Side-chain changes in a minibinder against phosphoheptose isomerase

The target is phosphoheptose isomerase from the PVC group of bacteria, possibly a single domain of it.

Target sequence: MATGLLRQQVMSKHILESARTIRALSNQTSTLDVSAQALIHVLKSGGKVLTAGNGGSAAEALHMAEELTGRFRSNRRSLPGIALVADATALTCIGNDFGFDFVFSRQVEGLGKPGDLLVLFSTSGLAKNLLAAYQAARQRKLKTLAVLGRDGGMLKGLADYEILVPGRCTERIQEAHQVVLHLLLDAVEQAFA

Starting binder sequence: MKLTQEQIKKAAEEEKKKYDARVVPVKYGDLTLYIAVPKKPQPFDYVLVSEYGAMPIYDKDLARHFLKYKFPGFTDEELDQILKDLD

In silico complex, binder last:
């Protein structure tokens, strides 16, 4: 009884914290719209979207890319999305031969073209491989969108477009990042309907 | 979670050993930043060590860009001298 009741209280606390984190996104709808417009512009101009992230943010990068190539809701044409976490052979090859810091940036070098968009998911803004990807994107003249957490870390203020979810808890930030990516994809869906 | 000066210095020593690098100190207000210059070829030219940790930097243009926009307060003349010291 006591252990189970305590567990329920912890679950309720986490749920409420997630709700507060997500609700705070309503204060950022202008920033979200600017980012959505950038994403739509890249796709309408014939560019492609590359996504990257680590851990749980890698899952978000995968999710965003697949909903562009597949679909989000409506039956629209396929849109070019590539998650840089998706090719495990590229990750192991680059990680083994060049170092894990370069697993995304080397793919940006090979795949990125002027006018493409790189989307970075990072709860800390401090991951070396995302900072390297940003640099490769800048050298290749890609646009950049950073979906960040906490204080935004080193990436804060550097990308062309930025969405910052403040907070201390990685999982709460990632829950809000999931909402962000769906808001962006819904805007794309409407623009390509 | 920004690094302290002690942590920045420790990280710079780690980069020095890791890449057999020359390390150039850079004063920034009350902090000393470090730029490591690897002696052997790497996929990057420098490592910037700051309150944000160690970050590989691909070339001089990017080093200038990060110093200018992430560490406000350097003049263009100060940036020119910092980049010259990396040679």
């Amino acid at each position: 009884m006591a252990t189970g009741l305590l567990r329920q209280q912890v679950m309720s606390k986490h749920i409420l914290e997630s709700a507060r984190t997500i609700r705070a996104l309503s204060n950022q709808t202008s920033t979200l719209d600017v980012s959505a417009q950038a994403l739509i512009h890249v796709l309408k101009s014939g560019g492609k979207v590359l996504t990257a992230g680590n851990g749980g943010s890698a899952a978000e990068a995968l999710h965003m890319a697949e909903e562009l190539t597949g679909r989000f809701r409506s039956n629209r044409r396929s849109l070019p999305g590539i998650a840089l976490v998706a090719d495990a052979t590229a990750l192991t090859c680059i990680g083994n031969d060049f170092g894990f810091d370069f697993v995304f940036s080397r793919q940006v070098e090979g795949l990125g073209k002027p006018g493409d968009l790189l989307v970075l998911f990072s709860t800390s803004g401090l991951a070396k491989n995302l900072l390297a990807a940003y640099q490769a994107a800048r050298q290749r003249k890609l646009k950049t969108l950073a979906v960040l957490g906490r204080d935004g870390g080193m990436l804060k203020g550097l990308a062309d477009y930025e969405i910052l979810v403040p907070g201390r808890c990685t999982e709460r930030i990632q829950e809000a990042h999931q909402v962000v990516l769906h808001l962006l994809l819904d805007a794309v869906e409407q623009a390509f309907a | 979670m920004k690094l302290t000066q002690e942590q920045i210095k420790k990280a710079a020593e780690e980069e020095k050993k890791k890449y057999d690098a020359r390390v150039v100190p850079v004063k920034y207000g009350d902090l000393t930043l470090y730029i490591a210059v690897p002696k052997k070829p790497q996929p990057f030219d420098y490592v910037l060590v700051s309150e944000y940790g160690a970050m590989p930097i691909y070339d001089k243009d990017l080093a200038r860009h990060f110093l200018k926009y992430k560490f406000p307060g350097f003049t263009d003349e100060e940036l020119d001298q910092i980049l010259k010291d990396l040679d």

The site comprises a helical stretch from Lys128 to Gln139, a patch around Phe102, and loop residues Leu126 and Gly153 to Leu158. The binder has 87 residues, so all higher numbers belong to the target, and every mutation is in the binder. All structures and binding effects here are computed predictions, not measurements. Each mutant is compared with the template, the best design so far, beginning with the starting binder.

1. Q: Ile57, on binder strand 4, only grazes target Gln135. What does p.Ile57Ser do? A: The mutant is predicted to bind far worse and has no reliable bound pose. So faint a contact cannot explain this; isoleucine may support the binder's own fold.

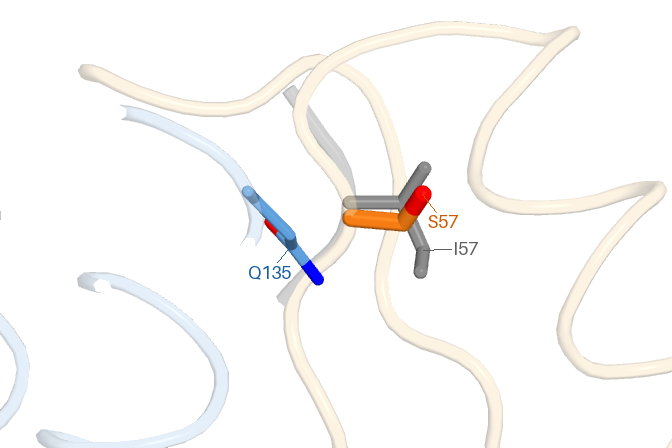
Close-up of p.Ile57Ser near target Gln135, with the old side chain gray, the new one orange and target residues blue. Here and below, any dashes link polar atoms that lie close in one sampled model; the text follows the consensus of the predictions, so the two can differ.

2. Q: Loop residue Tyr58 lies against Phe102, Ala132, Gln135, Ala136 and Gln139 and hydrogen-bonds to Ser105. His65, on helix 2, hydrogen-bonds to Tyr134 and Arg138. What follows from p.Tyr58Ser with p.His65Trp? A: The pair is predicted to be harmful. The binder's placement becomes uncertain, and neither mutation can be blamed alone.

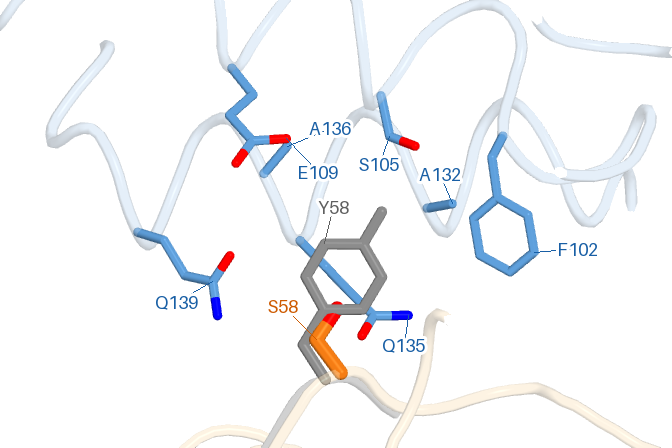
p.Tyr58Ser beside target Phe102, Ser105, Gln135 and Gln139.

3. Q: Ala54, on strand 4, brushes Lys128. How does p.Ala54Ile fare? A: It is predicted to bind worse, with no dependable pose. A bulky, branched side chain may not fit here.

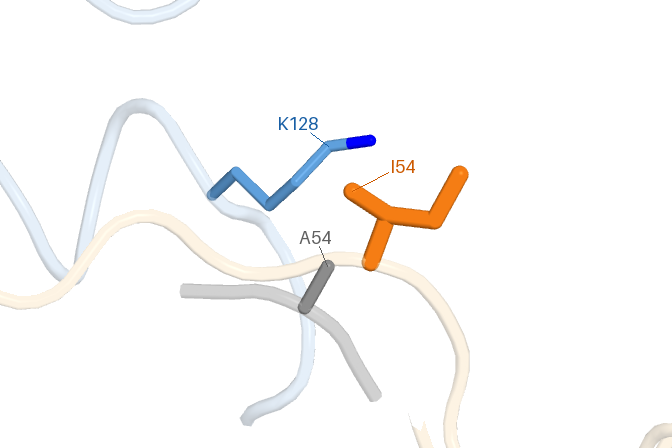
p.Ala54Ile beside target Lys128.

4. Q: Leu62, on helix 2, rests against Gln135, Arg138 and Gln139. What about p.Leu62Tyr? A: This is predicted to be very harmful, leaving the complex poorly defined. The ring is probably too large for the space between the helices.

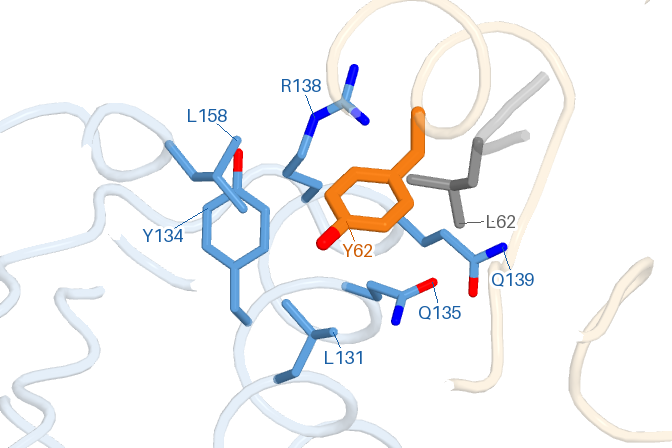
p.Leu62Tyr with target Gln135, Arg138 and Gln139.

5. Q: Tyr58 spans Phe102, Ser105 and the target helix. What does p.Tyr58Leu do? A: The mutant is predicted to bind far better and becomes the template. Leu58 loses the Ser105 hydrogen bond but keeps a backbone bond to Gln135 and packing against Gln135, Ala136 and Gln139. Binder Pro43 now meets Phe98 and Phe102, and Pro56 meets Lys128, suggesting that the smaller side chain lets its neighbours settle closer.

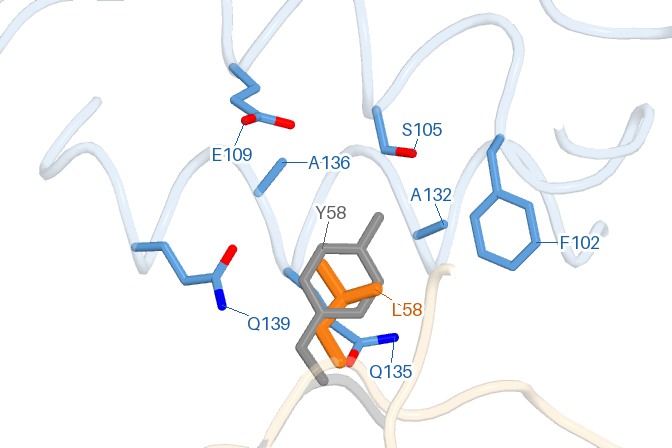
p.Tyr58Leu among target Phe102, Ser105, Gln135, Ala136 and Gln139.

6. Q: Loop residue Phe44 touches Phe102, while Phe66, on helix 2, covers Tyr134, Gln135, Met154 and Leu158. How do p.Phe44Leu and p.Phe66His fare together? A: They are predicted to be very harmful. Leu44 still touches Phe102. His66 gains a hydrogen bond to Gln135 but leaves Leu158, and binder Lys70 loses its bond to the Met154 backbone. Burying a polar ring may be costly, though either mutation could be responsible.

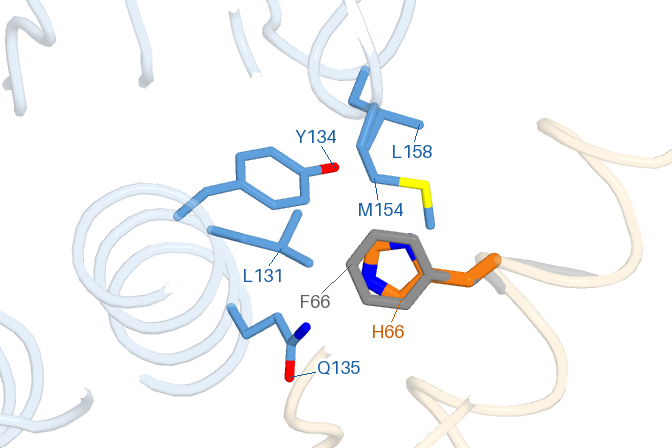
p.Phe66His with target Tyr134, Gln135, Met154 and Leu158.

7. Q: Leu48, on strand 3, skims Met154, and loop residue Tyr52 lies over Leu126, Gly153 and Met154. What comes of p.Leu48Thr with p.Tyr52Phe? A: Much worse binding is predicted, and no trustworthy pose emerges. Weaker packing within the binder or loss of the tyrosine hydroxyl could contribute.

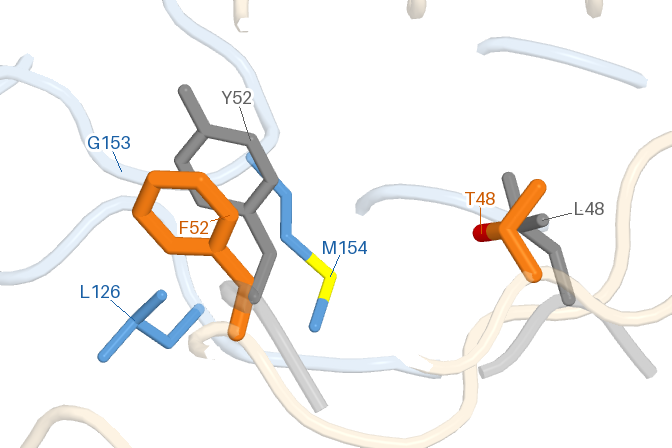
p.Tyr52Phe and p.Leu48Thr near target Leu126, Gly153 and Met154.

8. Q: Phe44 contacts Phe102, and Met55, on strand 4, contacts Leu131. What about p.Phe44Asn with p.Met55Gln? A: This mutant is predicted to bind far worse and cannot be placed reliably. Polar amides probably suit these hydrophobic partners poorly, although the effects are not separated.

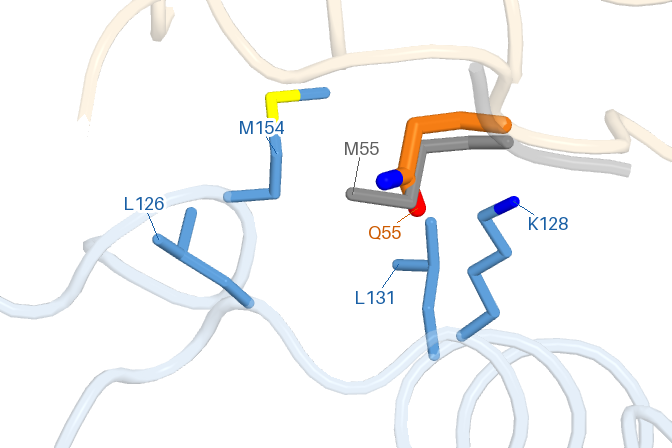
p.Met55Gln with target Leu126, Lys128, Leu131 and Met154.

9. Q: Met55 touches Leu131, while Phe66 reaches Tyr134, Gln135, Met154 and Leu158. What do p.Met55Phe and p.Phe66Ile do? A: The combination is predicted to be helpful, and both enter the template. Phe55 spreads across Leu126, Lys128, Leu131 and Met154. Ile66 retains only Gln135, and Lys70 loses its Met154 backbone bond and Leu158 contact. Broader packing at 55 may outweigh these losses, but neither mutation is tested alone.

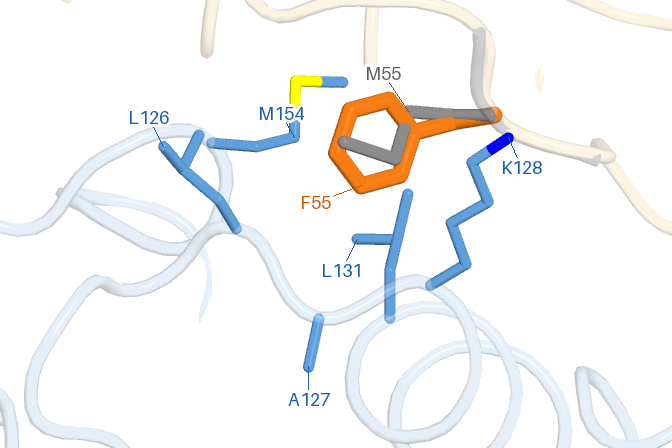
p.Met55Phe with target Leu126, Lys128, Leu131 and Met154.

10. Q: Ala63, on helix 2, has no consistent contact with the target. How does p.Ala63Leu fare? A: It is predicted to be harmless but no help, so the template stands. Leu63 also finds no lasting partner, which probably explains the result.

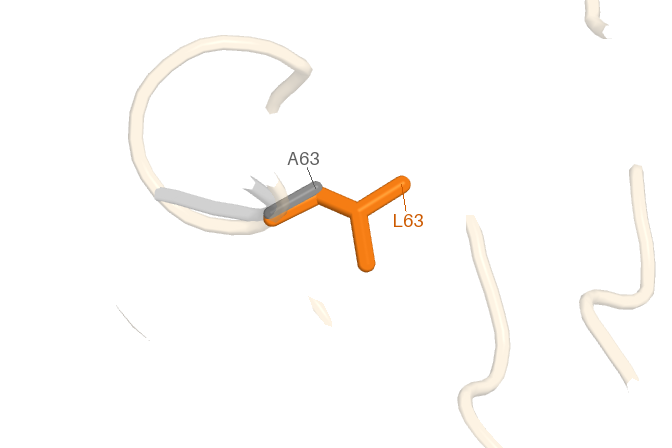
p.Ala63Leu, with no target residue near enough to draw.

11. Q: Leu58 sits against Gln135, Ala136 and Gln139. What does the reversal p.Leu58Tyr do in this template? A: Binding is predicted to be worse. Tyrosine regains the Ser105 hydrogen bond and its wider footprint, but Pro56 loses Lys128. The ring seems to make its own contacts at the expense of the fit nearby.

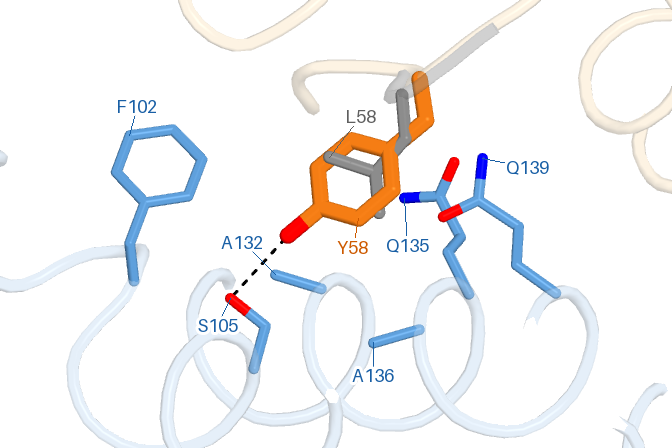
p.Leu58Tyr among target Phe102, Ser105, Gln135 and Gln139.

12. Q: Loop residue Pro43 leans on Phe98 and Phe102. What about p.Pro43Asn? A: Predicted binding is about the same, and proline stays. Asn43 touches only Phe98, suggesting that this position's contact with Phe102 is dispensable.

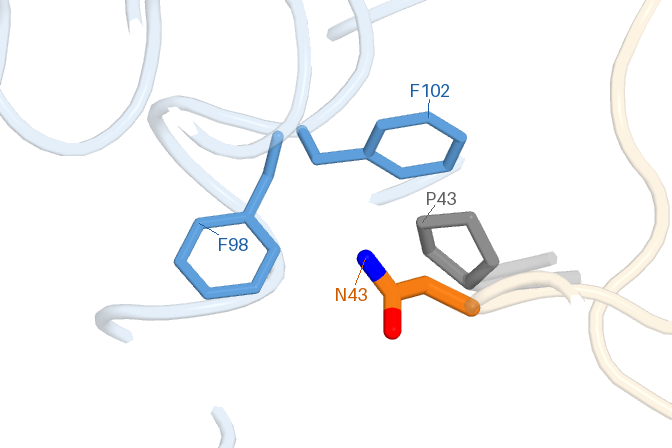
p.Pro43Asn beside target Phe98 and Phe102.

13. Q: Tyr69, on helix 2, scarcely reaches Leu158. What follows from p.Tyr69Lys? A: The mutation is predicted to be helpful and joins the template. Lys69 lies against Leu158, while Lys70 recovers its own Leu158 contact and its Met154 backbone bond. A slender, flexible side chain may let this helix sit better against the target loop.

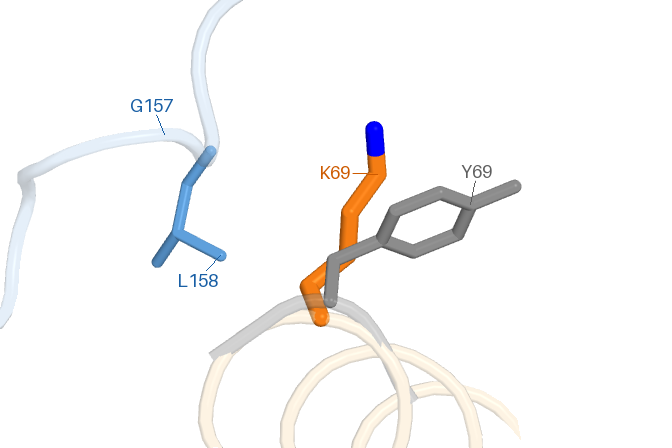
p.Tyr69Lys beside target Gly157 and Leu158.

14. Q: Ile57 now brushes Leu131 and Gln135. How does p.Ile57Tyr fare? A: The mutant is predicted to bind worse. Tyr57 merely grazes those residues and Met154; Ile66 gains Tyr134, and Pro56 loses Asp101. As with serine, the cost may lie in disturbing the binder's own packing.

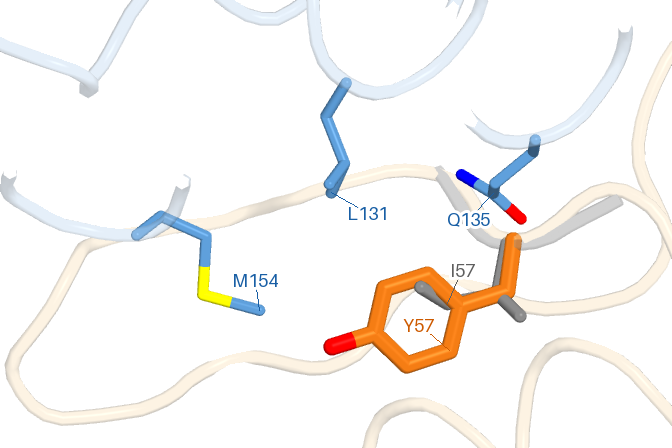
p.Ile57Tyr near target Leu131, Gln135 and Met154.

15. Q: Pro43 touches Phe102, and Tyr52 covers Leu126, Gly153 and Met154. What do p.Pro43Leu and p.Tyr52Ile do? A: Together they are predicted to be harmful. Leu43 reaches both Phe98 and Phe102, but Ile52 keeps only Met154. Lost ring coverage is a plausible cause, though it is not isolated.

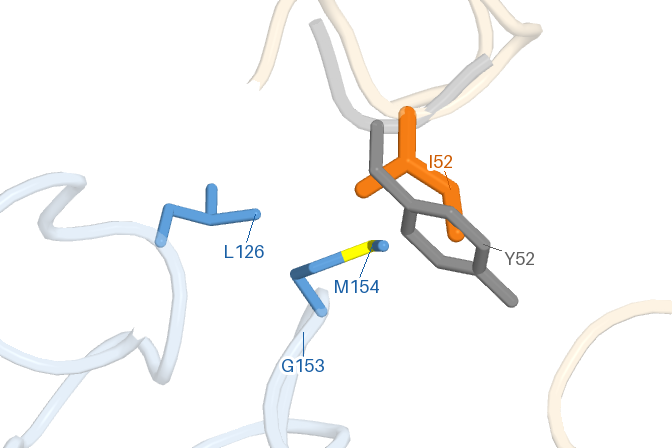
p.Tyr52Ile with target Leu126, Gly153 and Met154.

16. Q: Ile66 contacts Gln135. Lys70, also on helix 2, hydrogen-bonds to the backbone of Gly153, Met154 and Lys156 and rests on Met154 and Leu158. What comes of p.Ile66Asn with p.Lys70Met? A: Far worse binding is predicted. Asn66 makes only glancing contacts, Met70 keeps just the packing against Met154, and Pro56 loses Asp101. Methionine's side chain cannot donate hydrogen bonds to backbone carbonyls, which probably matters, though the polar residue at 66 may also contribute.

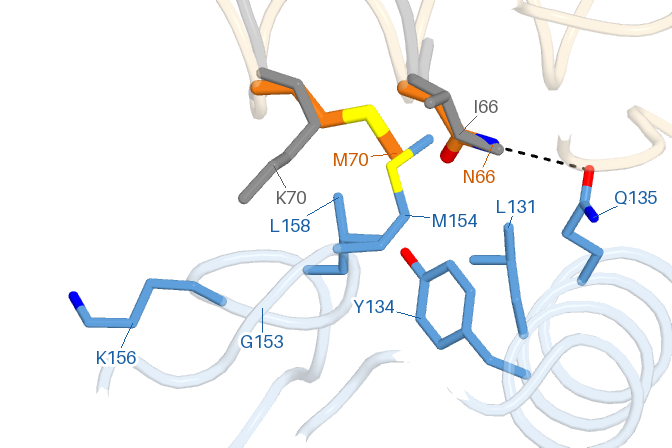
p.Lys70Met and p.Ile66Asn with target Gln135, Gly153, Met154, Lys156 and Leu158.

17. Q: Pro56, on strand 4, meets Asp101, Phe102 and Lys128, and its backbone hydrogen-bonds to Gln135. What about p.Pro56Leu? A: It is predicted to be neutral and is not carried forward. Leu56 loses Lys128 but preserves the rest, which apparently suffices.

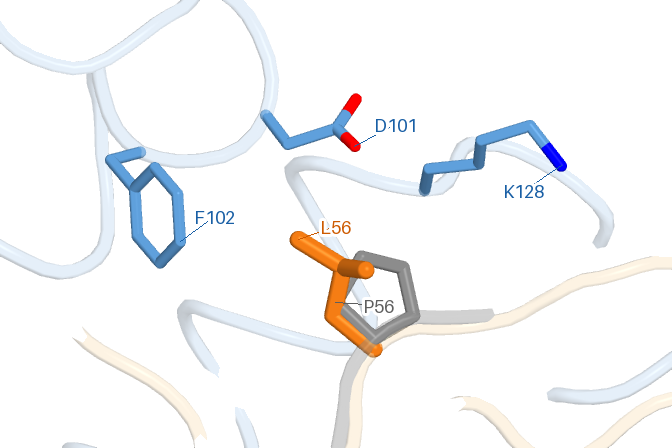
p.Pro56Leu beside target Asp101, Phe102 and Lys128.

18. Q: Asp45, on strand 3, makes no persistent target contact. What does p.Asp45Ala do? A: Predicted binding hardly changes, and the template is retained. Ala45 likewise has no regular partner, so the charge seems unimportant to this interface.

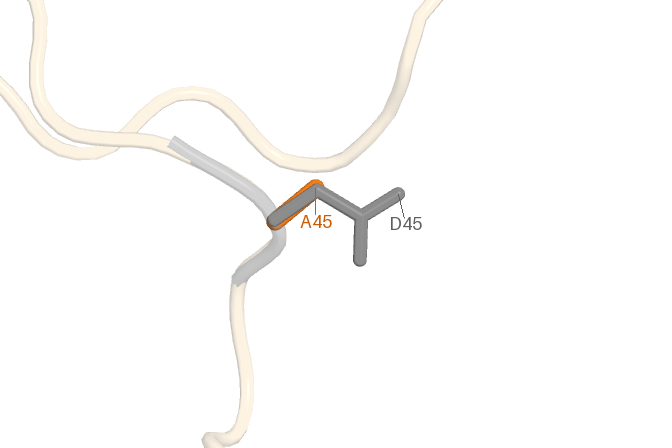
p.Asp45Ala, with no target residue close enough to show.

The best design overall is mutant 13, carrying p.Met55Phe, p.Tyr58Leu, p.Phe66Ile and p.Tyr69Lys. It is predicted to bind far better than the starting binder, with a confidently modelled interface.

Final binder sequence: MKLTQEQIKKAAEEEKKKYDARVVPVKYGDLTLYIAVPKKPQPFDYVLVSEYGAFPILDKDLARHILKKKFPGFTDEELDQILKDLD

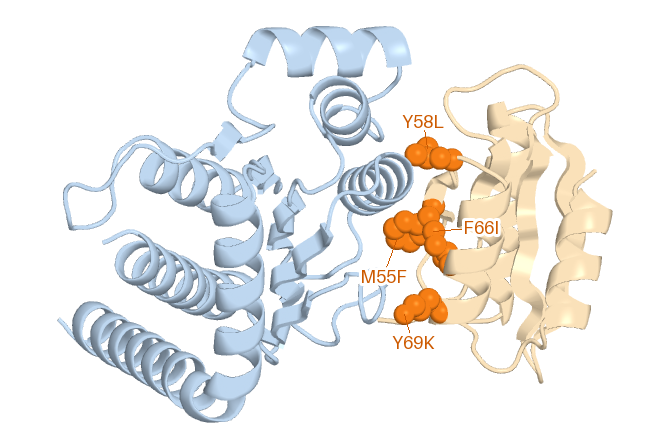
The final complex, with the target pale blue, the binder pale orange and side chains that differ from the start as orange spheres.

Along the target helix, the predictions favor medium-sized aliphatic side chains: leucine rather than tyrosine at binder positions 58 and 62. Hydrogen bonds surround them, from the Ala54 backbone to Lys128, the Pro56 and Leu58 backbones to Gln135, Asp59 to Gln139, and His65 to Tyr134 and Arg138.

Over target Leu126 and Met154, they favor the aromatic rings of Tyr52 and Phe55, with nonpolar side chains also at 44, against Phe102, and 66, against Gln135. Lys70 supplies a hydrogen-bond donor for the target loop's backbone. These preferences rest on paired mutations, whereas the predicted benefit of Lys69 beside Leu158 is seen on its own.

Positions 43, 45, 56 and 63 tolerate the single mutations tried. The predictions argue against added bulk at 54, serine or tyrosine in place of Ile57, and polar replacements on the hydrophobic contacts. As position 58 shows, they can favor a compact side chain over a larger one that offers an extra hydrogen bond.